Side-chain changes in a minibinder against a GIY-YIG domain-containing protein

The target, a GIY-YIG domain-containing protein from Actinomycetes: MNIDGPLWTQVASAAKHDPRTTRRRDIPIAPGVYIWFKNGEPVYAGRAKGAKGLRDRLSNHLAKTVDLSRSTFRASVASDLLGLSRAVTTARPSVLTLDQIALVNDWISGCQLAWVECESVEATIAFEIALISERRPPLNIQ

The starting minibinder, 69 residues long: DEEEEYKEIAKNLPGSSEDILEYLKKKDLAAGQIDEILDKFPEYVSPKKREEVWKLSKKEYGKDEEDDR

Predicted starting complex, target first:
Amino acid sequence: MNIDGPLWTQVASAAKHDPRTTRRRDIPIAPGVYIWFKNGEPVYAGRAKGAKGLRDRLSNHLAKTVDLSRSTFRASVASDLLGLSRAVTTARPSVLTLDQIALVNDWISGCQLAWVECESVEATIAFEIALISERRPPLNIQ
Amino acid sequence: DEEEEYKEIAKNLPGSSEDILEYLKKKDLAAGQIDEILDKFPEYVSPKKREEVWKLSKKEYGKDEEDDR
Repeated sequence: MNIDGPLWTQVASAAKHDPRTTRRRDIPIAPGVYIWFKNGEPVYAGRAKGAKGLRDRLSNHLAKTVDLSRSTFRASVASDLLGLSRAVTTARPSVLTLDQIALVNDWISGCQLAWVECESVEATIAFEIALISERRPPLNIQ
Repeated sequence: DEEEEYKEIAKNLPGSSEDILEYLKKKDLAAGQIDEILDKFPEYVSPKKREEVWKLSKKEYGKDEEDDR
């Protein structure tokens, strides 16, 4: 899969961060969009518009919890990797084994993370919609 | 160092679920980080109390989690 279109070209140029070493304090408190890449390809995109914006949202995706229900990204990775439905991978209490969670965590550890700060919540929502409309990454299940 | 930081936080958890959540909020932790700390250090918090904290944190942080797609 290649990157095409002006919006994906823009986000492809964003700084890439290693999820193994990215700390909460490294992530801005700002609204914005984020993209996960695997082997140079975008695999998941989302938005952050809450009180702590990107910092809280990405911290949830970077967490290595047994329970995946706080992170649709981690749940989507689990569903794709293990051949399980989203209903199963988001269940609470978690029905996944520690070995299955380790596979999910290992897979994510090999990704690259990028984000783009936006000027406002409204701009964040619009940018994420436009980005997904231009090209939907495979782990954005809809 | 992150692991050591989390362990020190877990060692100092207060006794009630409400106080645990307030304590962890003051540490500026995301909901997922709270879950991770309580998962990793089960010797400092009972399973029942972990579940109580999760339910409380879901009420507190749930609005911000609406951005999932």

The site on the target was rich in basic residues, including Arg24, Lys49, Arg57, Arg70 and Arg92, with polar Asn60, Thr65 and Thr72 among them. The binder faced it mainly with helix 3, the loop before it, helix 4 and the tail. All structures and effects on binding described here were computed, not measured. Throughout, changed residues belong to the binder and their contact partners to the target.

The first step changed Gly32 to Ala in helix 3, where the glycine backbone hydrogen-bonded to Asn60. The modelled interaction got stronger, and this became the working design. Alanine kept the bond and packed against Asn60 and Arg70, so its methyl group probably filled a small gap, perhaps also steadying the helix.

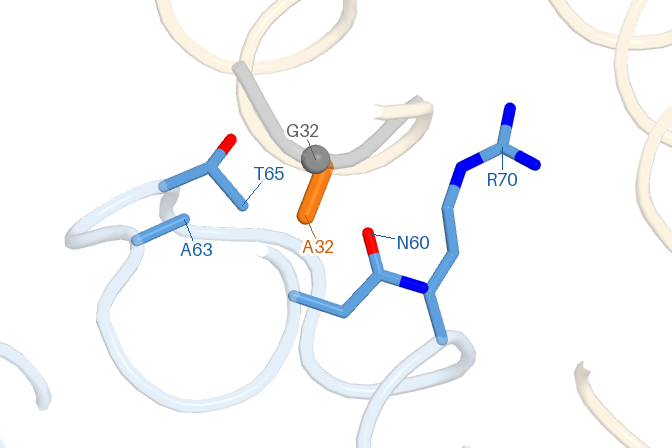
Gly32 to Ala, with the old residue gray, the new orange, and target Asn60, Ala63, Thr65 and Arg70 blue. Only one of the repeated predictions is pictured each time, with dashes for its possible hydrogen bonds; the text goes by what most predictions agree on, which may be fewer bonds.

Next came Glu2 to Asp in helix 1 and Ser57 to Gln in helix 4. Glu2 had grazed Arg23, and Ser57 had hydrogen-bonded to Arg70. The pair scored far below the working design. Asp2 still grazed Arg23, but Gln57 lost the bond and the binder shifted. Glutamine may have been too long, though neither change was isolated.

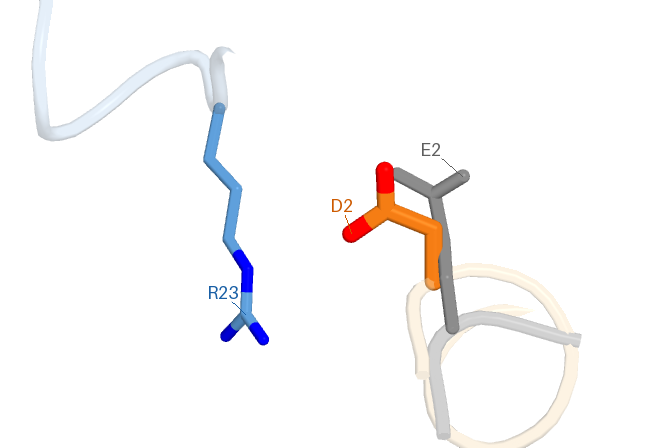
Glu2 to Asp, beside target Arg23.

Ala31 to Gly in helix 3 was combined with Asp67 to Glu in helix 4. The alanine had touched Asn60 and Arg70, while the aspartate had salt-bridged to Arg47 and Lys49. The modelled interface improved, and both changes were carried forward. The Gly31 backbone bonded to Arg70, and Glu67 kept the Lys49 bridge. Glycine may have allowed a closer approach, but the credit could belong to either change.

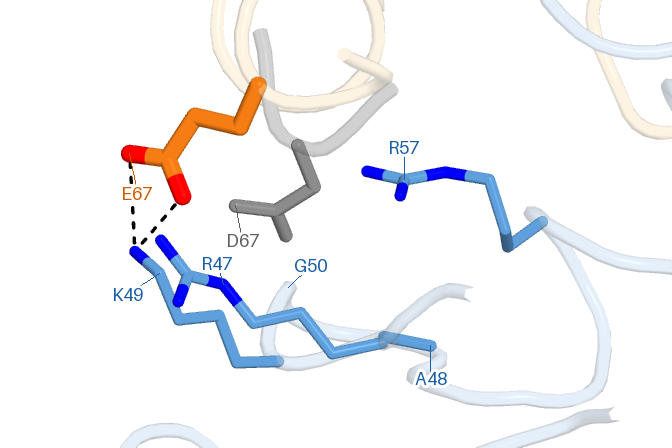
Binder Asp67 to Glu, near target Arg47, Lys49 and Arg57.

The following step changed Asp35 to Ala in helix 3 and Glu65 to Met in helix 4. Both acids had formed salt bridges with Arg70. The modelled interaction became much weaker, and the binder could not be placed reliably. Removing the negative charge around that arginine was a plausible cause.

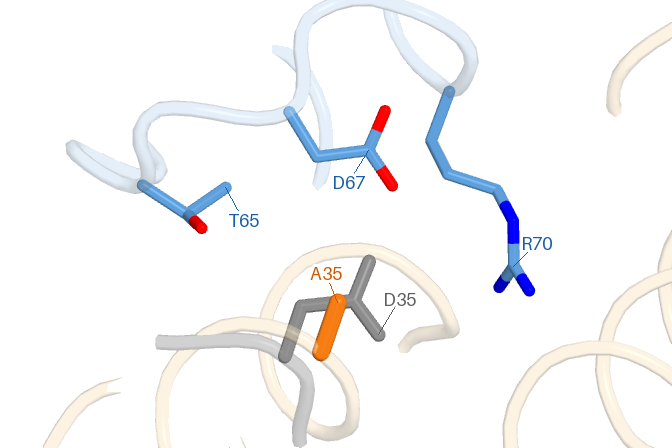
Asp35 to Ala, with target Thr65, Asp67 and Arg70.

Gln33 to Glu altered a helix 3 residue that lay against Ser59. This variant scored below the working design. Glu33 gained a salt bridge to Arg24 but left Ser59, and the ion pair perhaps failed to repay the lost packing.

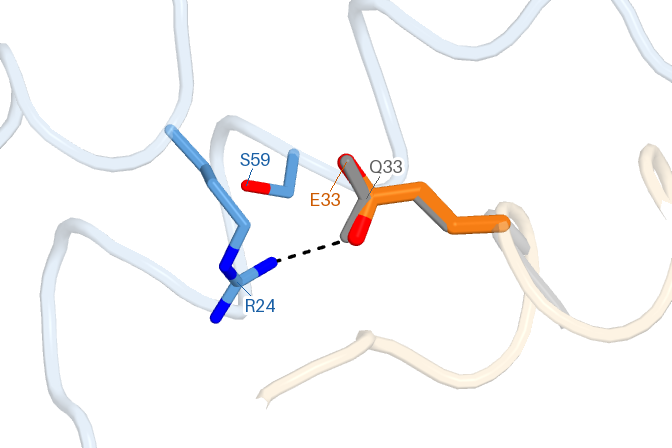
Gln33 to Glu, with target Arg24 and Ser59.

Gln33 to Glu was then paired with Trp54 to Phe in helix 4, where the tryptophan rested on Arg92. The modelled interface deteriorated sharply. Glu33 again bridged to Arg24, and Phe54 touched Arg70 and Arg92, but helix 3 lost contacts with Lys64, Thr65 and Arg70. Since the drop exceeded that for Glu33 alone, the smaller ring probably added to the cost.

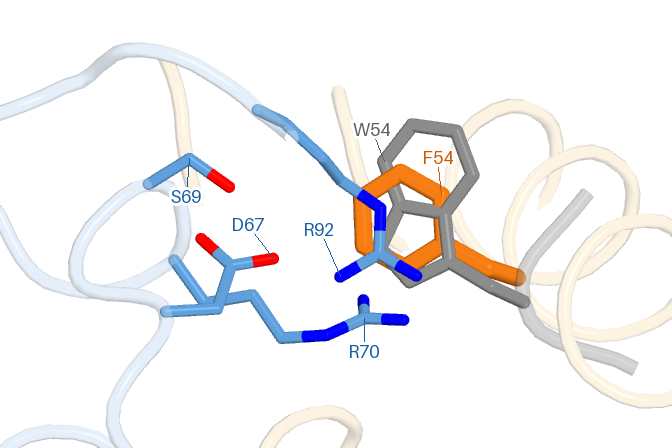
Trp54 to Phe, near target Arg70 and Arg92.

Glu36 to Tyr replaced a helix 3 acid that packed against Lys64 and Thr65 and hydrogen-bonded to the Lys64 backbone. The modelled interaction weakened. Tyrosine kept the packing and bonded to Thr65 through its own backbone, which apparently did not make up for the lost bond to Lys64.

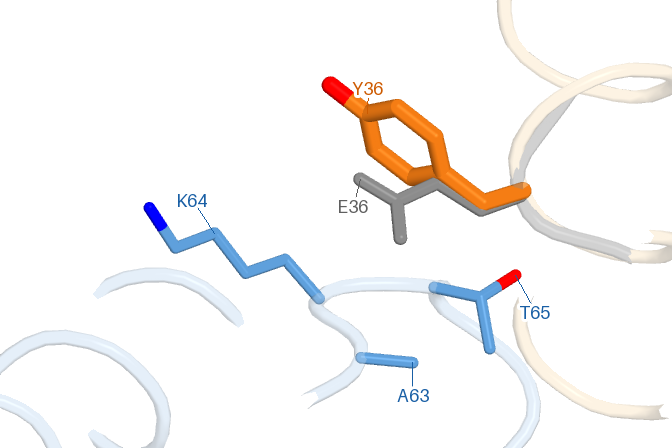
Glu36 to Tyr, beside target Ala63, Lys64 and Thr65.

Another step combined Glu51 to Gln with Trp54 to Phe. Both helix 4 residues had engaged Arg92, the acid by a salt bridge and the ring by packing. The result scored far below the working design. Phe54 lay against Arg70 and Arg92, whereas Gln51 found no lasting partner. The missing charge was a likely contributor, though this step could not separate the changes.

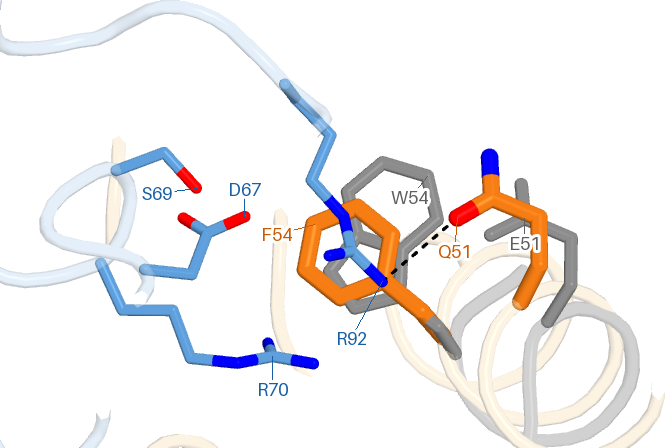
Trp54 to Phe and Glu51 to Gln, with target Arg70 and Arg92.

In the loop before helix 3, Ala30 to Glu changed a residue that sat against Asp56. The modelled interface deteriorated badly. Glu30 reached Lys52 for a salt bridge but also brought its negative charge close to Asp56. Repulsion and extra bulk may explain why helix 3 lost contacts with Lys64, Thr65 and Arg70.

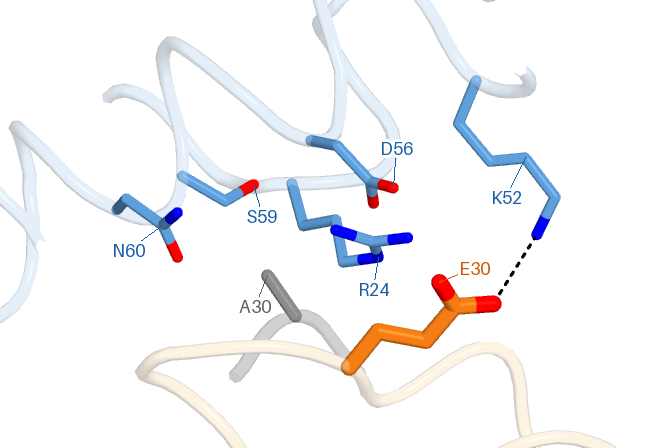
Ala30 to Glu, near target Lys52, Asp56 and Ser59.

Asp39 to Glu lengthened a helix 3 side chain that hydrogen-bonded to Thr65. The modelled interaction was essentially unchanged, and the aspartate stayed. Glu39 packed against Thr65 and Val66 and bonded to the Val66 backbone, while binder Asp35 lost its packing on Thr65, seemingly an even trade.

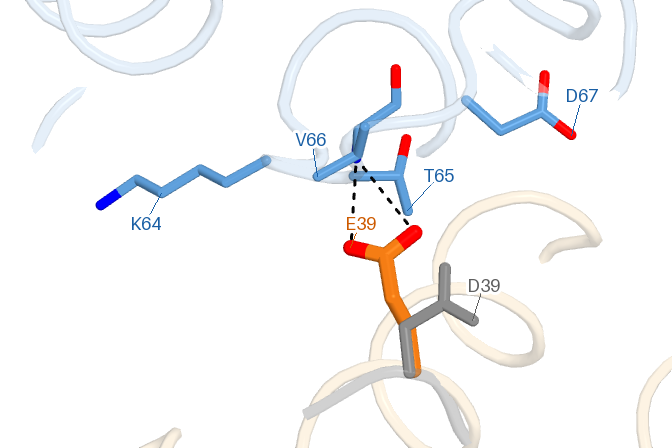
Asp39 to Glu, beside target Thr65 and Val66.

Glu2 to Lys came together with Glu51 to Asp. Glu2 had only brushed Arg23, while Glu51 had bridged to Arg92. This design scored far below the working one. Lys2 made no stable contact, and Asp51 kept the bridge, yet binder Asp68 in the tail lost its bridge to Arg57. The local contacts did not explain so large a drop.

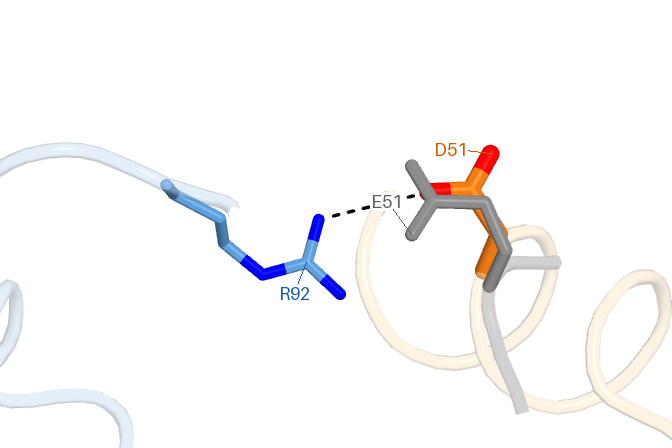
Glu51 to Asp, with target Arg92.

The next step made Asp39 to Val and Asp68 to Ser. Asp39 had bonded to Thr65, and Asp68 had salt-bridged to Arg57 and hydrogen-bonded to the side chain and backbone of Thr72. The modelled interaction got much weaker. Val39 scarcely reached Thr65, and Ser68 merely grazed Arg47. Losing the tail's polar network probably mattered, although the valine may have shared the blame.

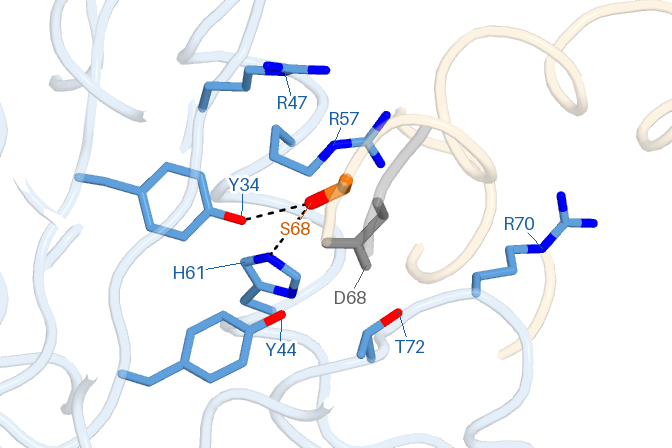
Asp68 to Ser, among target Arg47, Arg57 and Thr72.

Asp35 to Tyr replaced an acid that packed against Thr65 and bridged to Arg70, close to the target's own Asp67. The modelled interface deteriorated greatly. Tyrosine made only glancing contacts, and binder Gly31 and Ala32 lost their hold on Arg70 too. The ring could not replace the charge and probably fitted poorly.

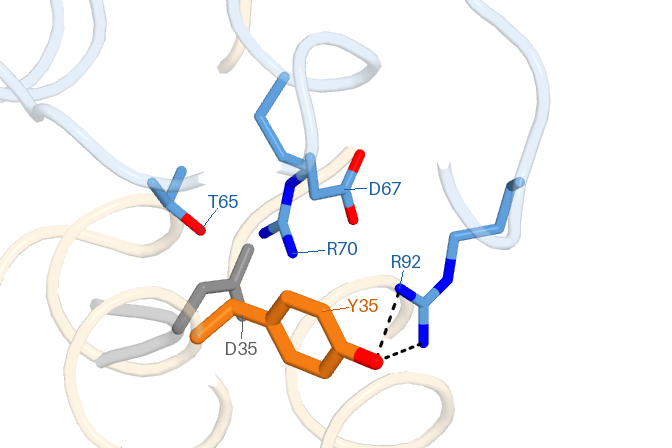
Asp35 to Tyr, with target Thr65, Asp67, Arg70 and Arg92.

Trp54 to Glu put an acid in place of the ring lying on Arg92. It scored below the working design. Glu54 only skimmed Arg70, and the bridge from binder Glu51 to Arg92 disappeared. The broad indole may have held that arginine in position for its acidic partner.

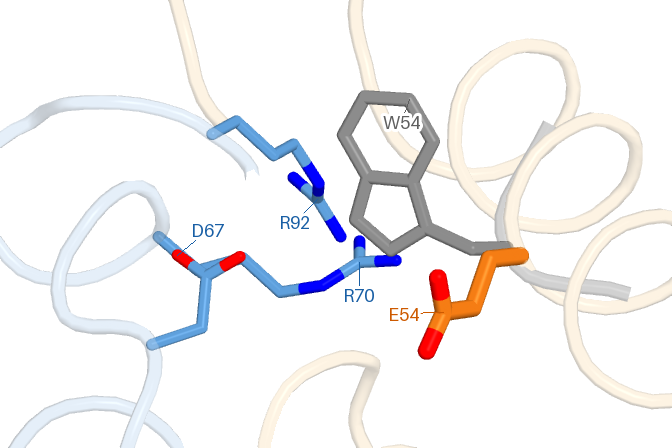
Trp54 to Glu, near target Asp67, Arg70 and Arg92.

Glu51 to Gln was then made alone, removing the charge that paired with Arg92. A much weaker modelled interaction followed. Glutamine hardly touched the arginine, and binder Asp68 lost hydrogen bonds to Thr72. Because glutamine is nearly the same size as glutamate, this pointed to charge, and the change could have accounted for the earlier drop alongside Phe54.

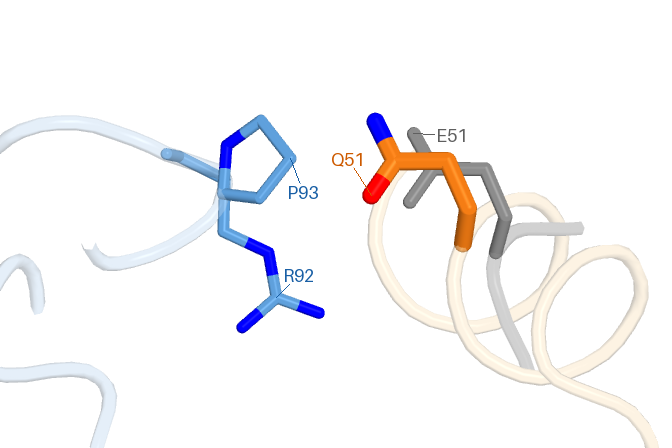
Glu51 to Gln, beside target Arg92 and Pro93.

Leu29 to Phe altered a residue in the loop before helix 3 that had just brushed Arg24. The modelled interface improved, and the change joined the working design. Phe29 packed against Arg24, plausibly because a flat aromatic face suits arginine's guanidinium group. Elsewhere, binder Glu2 gained a bridge to Lys64, while binder Asp28 lost its bridge to Arg24 and Gly31 its bond to Arg70.

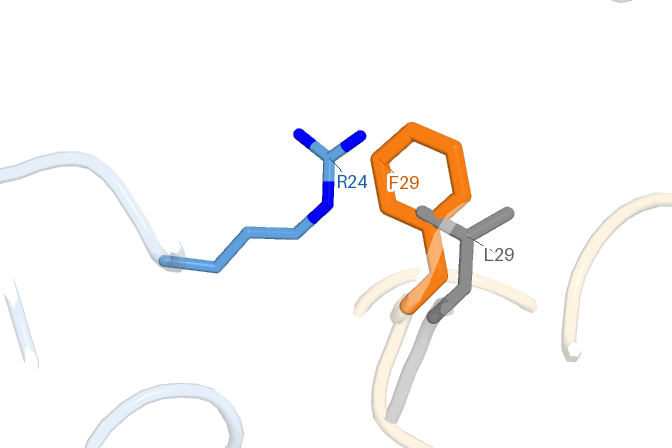
Leu29 to Phe, with target Arg24.

Asp35 to Leu swapped the acid on Thr65 and Arg70 for a nonpolar side chain of similar shape. The modelled interaction got weaker. Leucine packed against target Thr65, Asp67 and Arg70 but could form no salt bridge. As with the alanine and tyrosine variants, the missing charge seemed the likely problem.

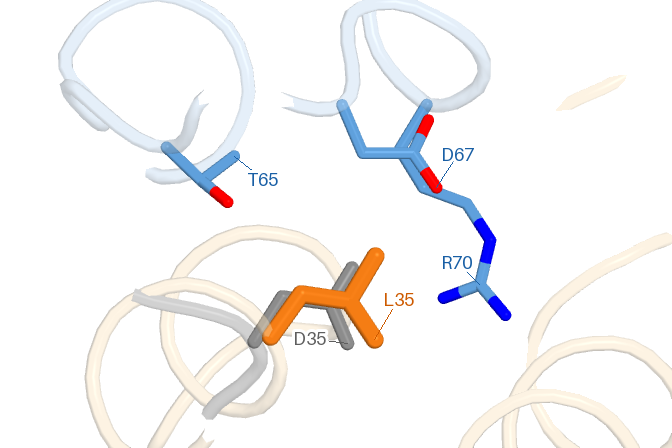
Asp35 to Leu, among target Thr65, Asp67 and Arg70.

Gly31 to Ala was tried with Glu43 to Lys. The glycine backbone now bonded to Asn60, while Glu43, in a loop, had no regular partner. Together they scored far below the working design. Ala31 packed against Arg70 but lost the Asn60 bond, and Lys43 remained unengaged. This fitted a preference for glycine, though making the binder more positive could also have hurt against a basic site.

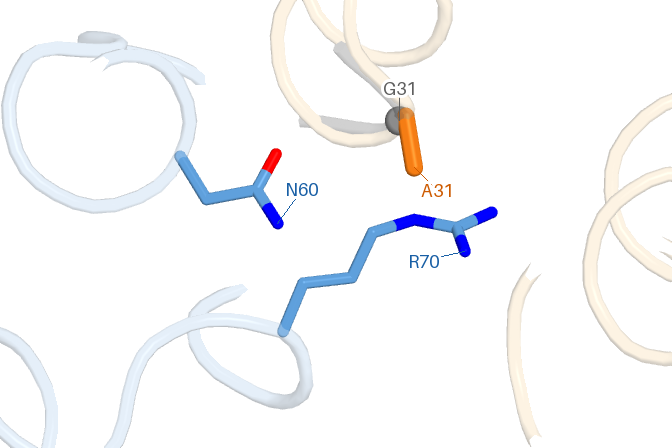
Gly31 to Ala, with target Asn60 and Arg70.

Glu65 to Asp shortened the helix 4 acid that hydrogen-bonded to Asn60 and salt-bridged to Arg70. The modelled interface deteriorated severely. Asp65 still touched Arg70 but made neither polar contact, suggesting that the charge needed glutamate's reach.

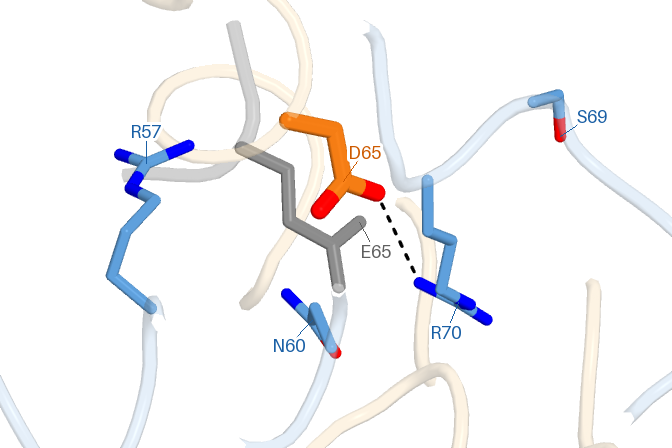
Glu65 to Asp, near target Arg57, Asn60 and Arg70.

The best design overall carried Leu29 to Phe, Ala31 to Gly, Gly32 to Ala and Asp67 to Glu. It scored far above the start, and its interface was predicted with confidence.

Its sequence: DEEEEYKEIAKNLPGSSEDILEYLKKKDFAGAQIDEILDKFPEYVSPKKREEVWKLSKKEYGKDEEEDR

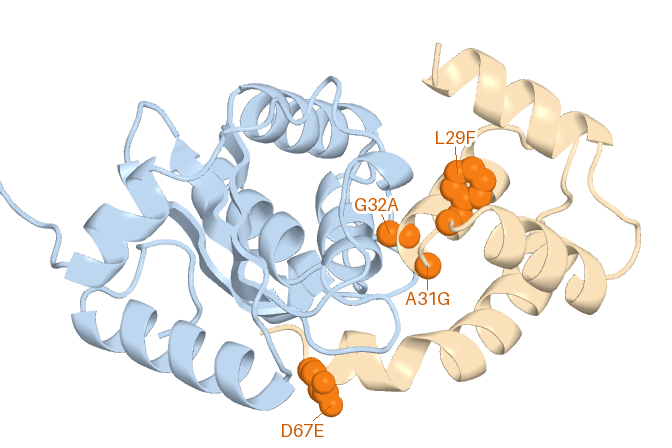
The final complex, with the target pale blue, the binder pale orange and side chains that differ from the start as orange spheres.

Against this target, the predictions favored acids placed precisely on arginines: binder Asp35 and Glu65 on Arg70, Glu51 on Arg92, and probably Asp68 between Arg57 and Thr72. They also favored aromatic faces on arginines, with binder Phe29 on Arg24 and Trp54 on Arg92. Near target Asp56 and Asn60 they preferred small residues, namely Ala30, Ala32 and, less certainly, Gly31. Further along helix 3, Gln33 and Glu36 did better than their replacements, while position 39 accepted either acid. The predictions argued against neutralizing the arginine-bound acids, shortening Glu65, or adding acids at binder positions 30, 33 and 54 simply because the site is basic.